The target is a DsrE family protein with this sequence: MKVAIIVISDPQSGGDEAEGRAINALVLAHECKEGGDEVALIFKGAGTRWPERLSRLDHRASALYNSVRDTVRGASRTCAKNFGAAESAVAAGVPLIADTPLAGTEGVLGLRPYLADDWKLVVF

The starting binder is a 124-residue nanobody: QVQLVESGGGLVQPGGSLRLSCAASGFTVSKYVIAWFRQAPGKEREGVSWLFARSDVTTYVDSVKDRFTISRHNANNTVYLQMNMLKPEDTAIYYCAAINPLALGVRARNADYWGQGTQVTVSS

Predicted complex (target, then binder):
Amino acid sequence: MKVAIIVISDPQSGGDEAEGRAINALVLAHECKEGGDEVALIFKGAGTRWPERLSRLDHRASALYNSVRDTVRGASRTCAKNFGAAESAVAAGVPLIADTPLAGTEGVLGLRPYLADDWKLVVF
Amino acid sequence: QVQLVESGGGLVQPGGSLRLSCAASGFTVSKYVIAWFRQAPGKEREGVSWLFARSDVTTYVDSVKDRFTISRHNANNTVYLQMNMLKPEDTAIYYCAAINPLALGVRARNADYWGQGTQVTVSS
Repeated sequence: MKVAIIVISDPQSGGDEAEGRAINALVLAHECKEGGDEVALIFKGAGTRWPERLSRLDHRASALYNSVRDTVRGASRTCAKNFGAAESAVAAGVPLIADTPLAGTEGVLGLRPYLADDWKLVVF
Repeated sequence: QVQLVESGGGLVQPGGSLRLSCAASGFTVSKYVIAWFRQAPGKEREGVSWLFARSDVTTYVDSVKDRFTISRHNANNTVYLQMNMLKPEDTAIYYCAAINPLALGVRARNADYWGQGTQVTVSS
């Protein structure tokens, strides 16, 4: 099975709700890895702020995140810029992806290629 | 039965090197976060190095960064801690521990399994 897991929830403004969404996204990535699935973990929107938080050793989800770290495909470039997360995502080792042109921007990480290639998409 | 057995401790002069081994049985080391903790006399047990589950992600506390290297050898189900440029303040009992990545933390209290410890003494 091919699963694309997209995290959009905002660690900055979202409190326990956003943290719960991010943890459940990471749990799904873990479940799918254990099952032998192909997993793509993606950060878009305000979710581009997660790589920095999850990379902190003292974040409660750091063990879970680092255990699925190899599934991370990247963070959407324009999203990361718009949410002030571009430098922090790169410092956390997450590439900025701009494979989809969007007029007036530096490009975004597109989701349509995943849909076209029959990935199951789950948004958190 | 789950078991972790440390070895490789001993007496070494300042500037010297040691390699600690953590041999696991009853579980697969790559499925757990394997961490090294140390406890100096009269001090609390402190984390030193982490090797995260199902990935090659590693991290270290600042005081040992660039001197210590953690690695995993899956064929013999063993994790190593290479300790270089040893200092007297590195003197402690070193413990390896296995932390479930779902435990939502990487501290000593999150560990499921512990080794017996191996003494490292750095002195003239």

The site comprises the target's helical residues H30, K33, E34, S62, A63, L64, N66, S67, R69 and D70, together with loop residues L57, D58 and R60. The nanobody initially meets it through two binding loops, CDR2 and CDR3. Numbering runs sequentially along each chain and follows no antibody scheme.

All structures and binding effects here are computed, not measured. Each variant is made from, and compared with, the best design so far, called the template.

## Variant 1: F52->L

F52, in the binder's CDR2, rests against target residues A63 and N66. With F52->L, the predicted interaction loses much of its strength, and the template stays.

The variant has no reliable bound position. Leucine is hydrophobic too, so the loss suggests that the size or flat shape of the ring matters.

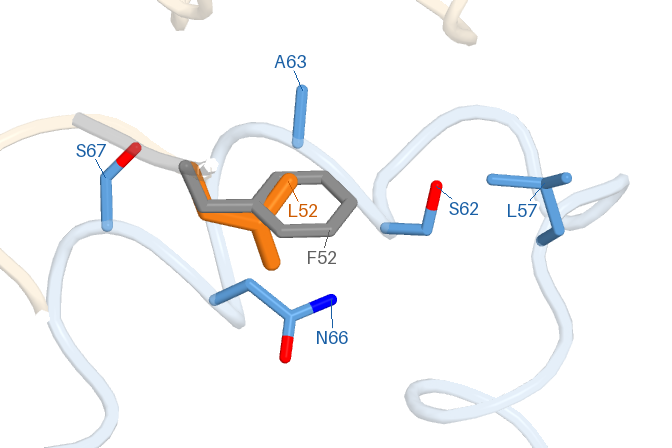
F52->L overlaid on the template's pose, with the old side chain gray, the new one orange and target residues including A63 and N66 blue. Throughout, dashed lines are the polar contacts of just the one model drawn; some don't hold up in repeat predictions, and the text doesn't count them.

## Variant 2: F52->R

F52->R replaces the same ring, beside target A63 and N66, with a long, positively charged side chain. The computed outcome is a steep decline in binding, and F52 is retained.

Again no dependable complex emerges. Arginine has ample size, but its flexible chain probably cannot reproduce the ring's fit against the helix.

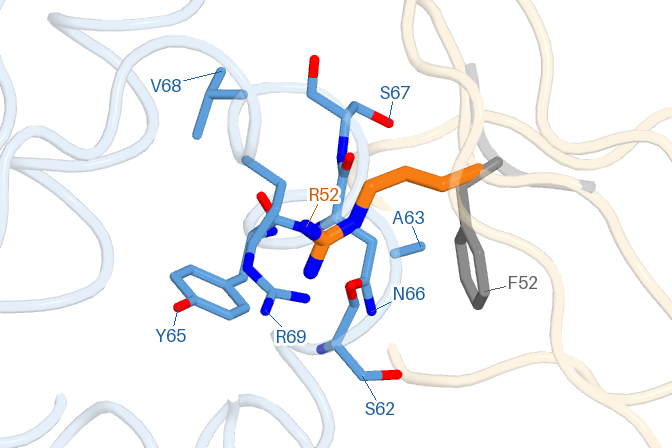
F52->R superimposed on the template's pose, near target A63, N66 and R69.

## Variant 3: L104->Y

In CDR3, binder L104 lies against target I23 and R60. The predicted effect of L104->Y is inconsequential, so the template is unchanged.

Tyrosine only grazes R60 and gives up I23, while binder R54 gains packing against target E34. These changes may roughly cancel.

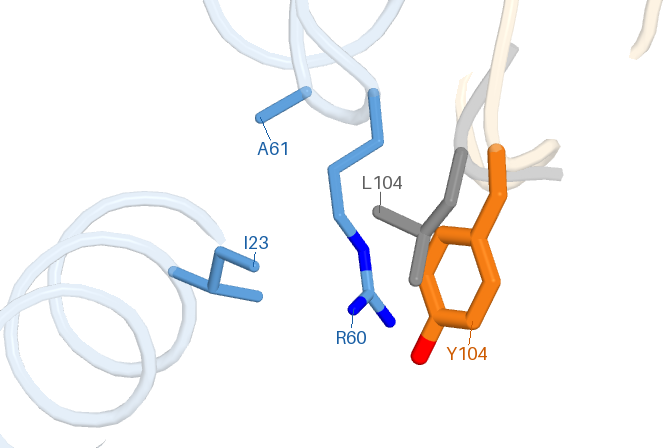
L104->Y beside target I23, R60 and A61.

## Variant 4: L104->Q

L104->Q puts a polar amide in place of the leucine that touches target I23 and R60. Calculations indicate that the mutation favors complex formation, and this variant becomes the template.

Glutamine keeps the packing against R60 but not I23, and binder S55 now meets target D70. An amide may suit the surroundings of a charged arginine better than a hydrocarbon does, although the new CDR2 contact could also contribute.

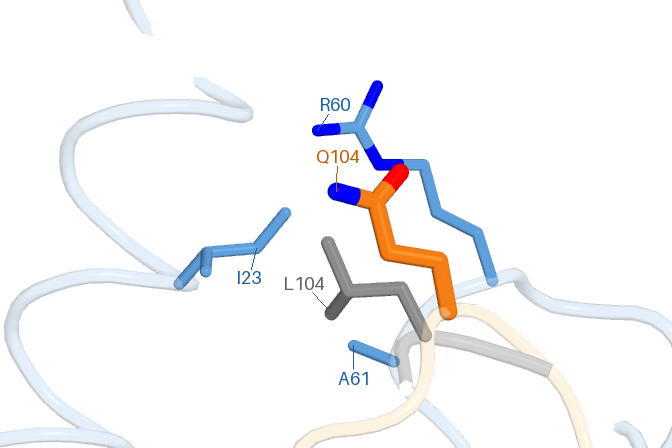
L104->Q with target I23, R60 and A61.

## Variant 5: F52->L

F52->L is now made on the template carrying Q104, where the ring still contacts target A63 and N66. The modelled interaction is far weaker, and the mutation is dropped.

As before, the binder cannot be placed with confidence. The gain in CDR3 apparently does not make the ring dispensable.

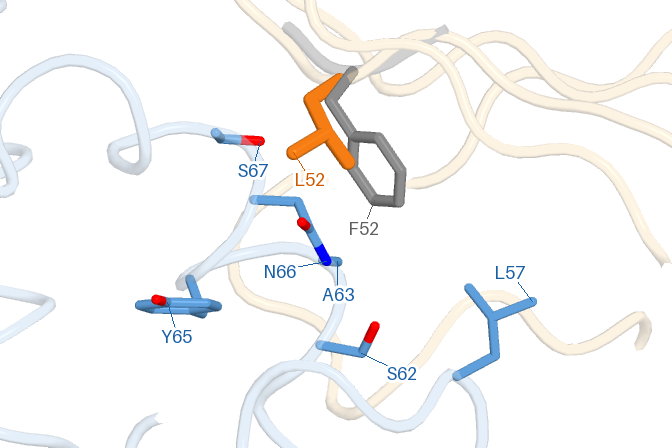
F52->L laid onto the template's pose, among target L57, A63, N66 and S67.

## Variant 6: R54->S

Binder R54 leans on target E34 and forms a salt bridge with it. R54->S shortens the side chain and removes its charge. The predicted outcome is an improvement in binding, and S54 joins Q104 in the template.

Serine hydrogen-bonds to target K33 and to the backbone of target S67. Meanwhile K31, in the binder's CDR1, takes over the salt bridge with E34. A small, neutral residue probably sits more easily near the positive K33, and the interface keeps a charge pair as well.

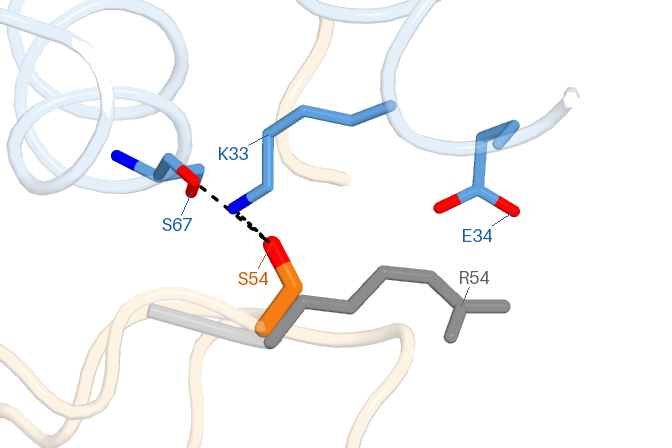
R54->S near target K33, E34 and S67.

## Variant 7: F52->Y + A53->G + N100->S

Binder F52 contacts target A63 and N66, while binder A53 and N100 only brush target S67 and A63, respectively. The computed verdict on F52->Y + A53->G + N100->S is beneficial, and all three mutations enter the template.

Y52 preserves the ring's packing and adds a hydrogen bond to N66. G53 has no persistent target contact, and S100 still only brushes A63. Binder S54 now bonds to target K33 through its own backbone instead of its side chain. The tyrosine's new bond is a plausible source of the gain, but no variant separates the three mutations.

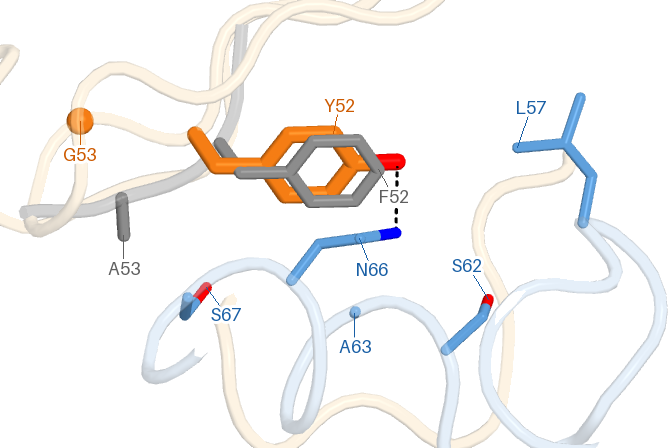
F52->Y + A53->G with target A63, N66 and S67.

## Variant 8: Q104->N

Q104->N shortens by one carbon the binder side chain that rests on target R60. Calculations indicate that this is about neutral for complex formation, so Q104 stays.

Asparagine retains the packing and adds a hydrogen bond to R60. Either amide seems to serve, and the extra bond may merely replace one made with water.

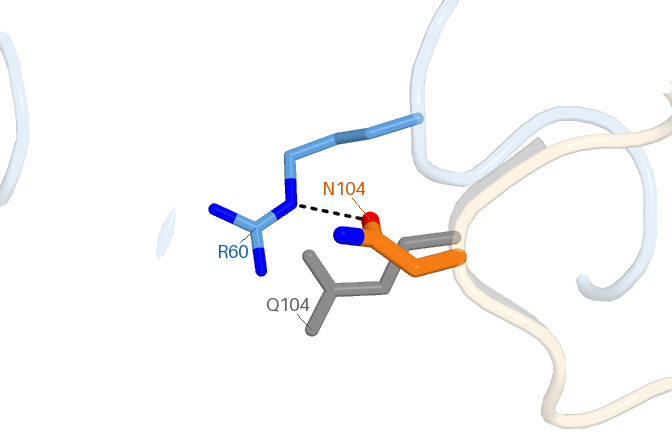
Q104->N next to target R60.

## Variant 9: G105->D

Binder G105 shares a backbone-to-backbone hydrogen bond with target R60. With G105->D, the predicted interaction weakens greatly, and the template keeps glycine.

Aspartate makes no lasting target contact, so the backbone bond is lost and no salt bridge with R60 replaces it. Glycine probably permits a close approach or a backbone conformation that aspartate cannot manage.

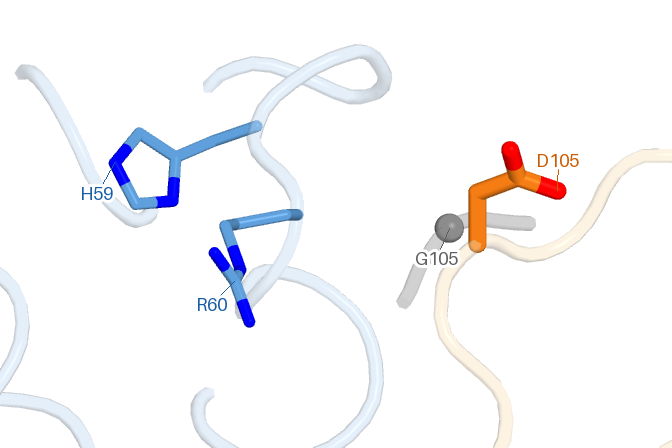
G105->D beside target H59 and R60.

## Variant 10: Y52->E + S54->Y + Q104->L

In the template, Y52 engages target A63 and N66, S54 bonds to target K33 and S67, and Q104 lies against target R60. The computed outcome of Y52->E + S54->Y + Q104->L is a large decline in binding, and none of the mutations is kept.

No convincing bound arrangement is found. The variant trades the ring at 52 for a charge, adds bulk at 54 and reverses the earlier gain at 104. Each could contribute, in unknown proportions.

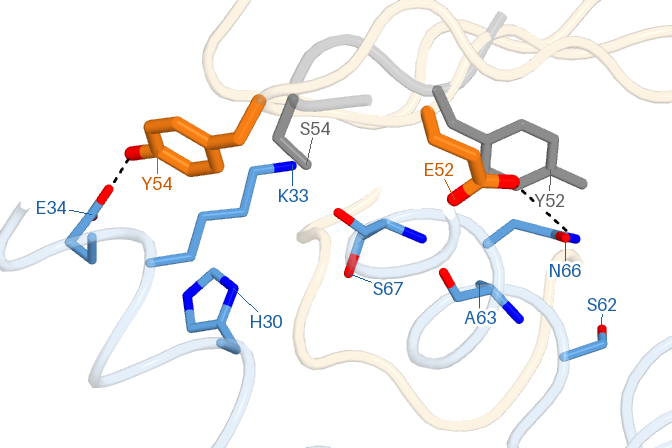
Y52->E + S54->Y with target K33, E34, A63, N66 and S67.

## Variant 11: Y52->T + S54->D + L102->E

Y52->T + S54->D + L102->E alters the binder's ring on target A63 and N66, its serine bonded to target K33 and S67, and its leucine against target H30. The combination is predicted to be strongly detrimental, and the template stands.

Its placement is too uncertain for contacts to be assigned. Removing the ring could suffice to explain the result, so little can be concluded about either acidic residue.

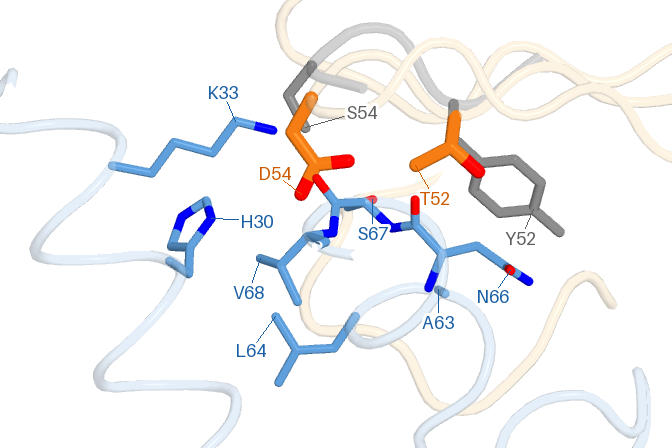
Y52->T + S54->D overlaid on the template's pose, near target H30, K33, A63, N66 and S67.

## Variant 12: Y52->K

Y52->K acts alone on the binder residue that covers target A63 and hydrogen-bonds to target N66. Calculations indicate that it strongly disfavors complex formation, and Y52 remains.

Like the arginine variant, this one finds no reliable position on the target. Lysine can donate hydrogen bonds, but it lacks the broad face that this patch seems to need.

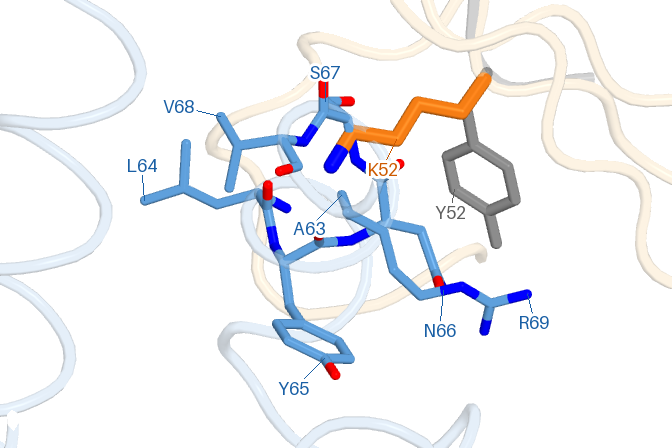
Y52->K placed on the template's pose, by target A63, N66 and R69.

## Variant 13: P101->R

Binder P101, in CDR3, makes a main-chain hydrogen bond with the backbone of target L64. The modelled interaction of the P101->R variant is much weaker than the template's, so proline stays.

No trustworthy complex is obtained. Arginine has the same backbone carbonyl to offer, which suggests that proline's rigidity shapes the loop or that the larger side chain does not fit.

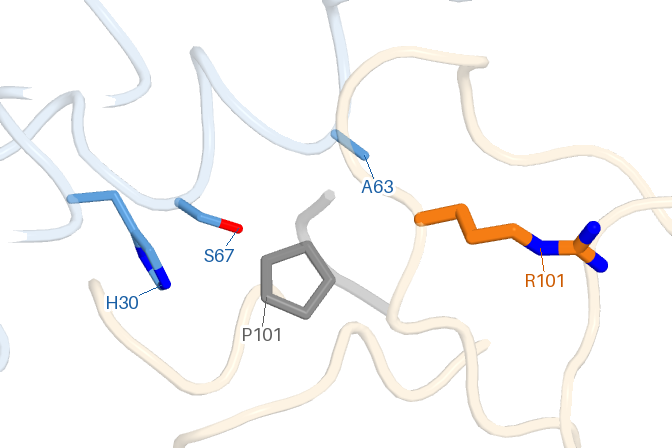
P101->R superimposed on the template's pose, with target H30, A63 and S67.

## Variant 14: Y52->Q

Y52->Q puts an amide where the binder's tyrosine meets target A63 and N66. The predicted outcome is a sharp decline in binding, and the template is unchanged.

The bound position is again uncertain. Glutamine could in principle hydrogen-bond to N66, but that ability appears to be no substitute for aromatic packing.

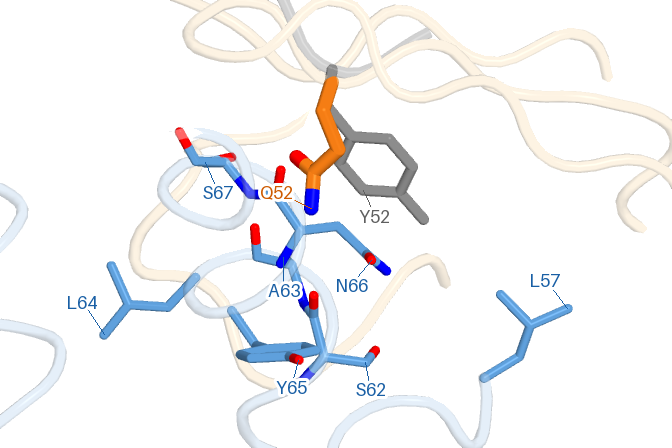
Y52->Q laid onto the template's pose, among target L57, A63, N66 and S67.

## Variant 15: Y52->A + I99->Y + Q104->L

Binder Y52 contacts target A63 and N66, binder I99 has no stable target partner, and binder Q104 rests on target R60. The computed verdict on Y52->A + I99->Y + Q104->L is strongly detrimental, and the variant is set aside.

A52 still touches N66 but loses the hydrogen bond and the A63 contact. Y99 finds no steady partner, and L104 only skims R60. Elsewhere, binder V33 meets A63, while binder S55 loses its packing against target S67. The decline agrees with earlier results at 52 and 104, though it cannot be assigned to any one mutation.

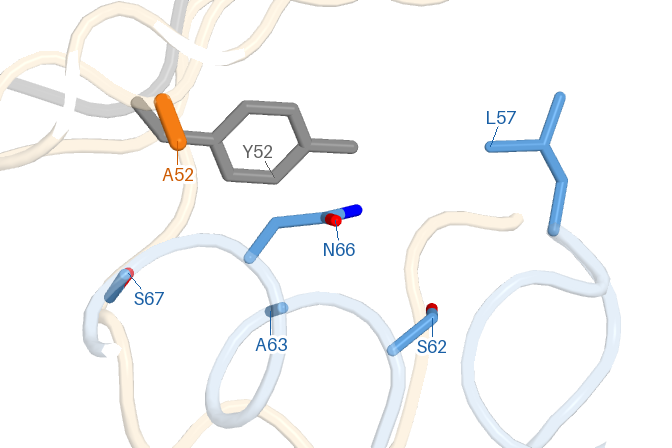
Y52->A near target A63, N66 and S67.

## The resulting design

The best design is variant 7, which carries F52->Y + A53->G + R54->S + N100->S + L104->Q. It is predicted to bind far better than the starting nanobody, with moderate confidence in the modelled interface.

Its sequence is: QVQLVESGGGLVQPGGSLRLSCAASGFTVSKYVIAWFRQAPGKEREGVSWLYGSSDVTTYVDSVKDRFTISRHNANNTVYLQMNMLKPEDTAIYYCAAISPLAQGVRARNADYWGQGTQVTVSS

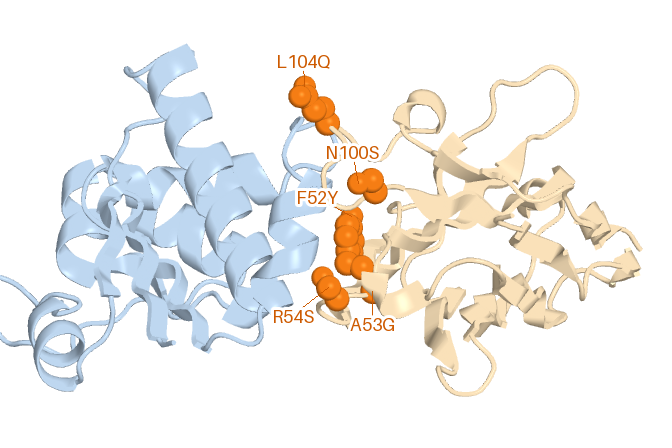
The whole final complex, with the target pale blue, the binder pale orange and the side chains that differ from the start shown as orange spheres.

The predictions favor, most clearly, an aromatic ring at binder position 52 against target A63 and N66, with tyrosine also supplying a hydrogen bond. At 54 they prefer a small serine to arginine, bonding to target K33 and S67 while binder K31 pairs with target E34. At 104 they favor an amide, glutamine or asparagine, beside target R60. They also favor keeping binder P101 and G105, whose backbones bond to those of target L64 and R60.

The remaining contacts are not tested individually. Binder W50 and V106 cover target L57, with V106 also reaching A63, and binder L102 meets target H30. Binder S55 and V57 lie along the target helix from N66 to D70.

The changes to avoid, on these predictions, are a nonaromatic residue at 52, arginine at 101 and aspartate at 105. Extra aromatic bulk at 104 brings no expected benefit.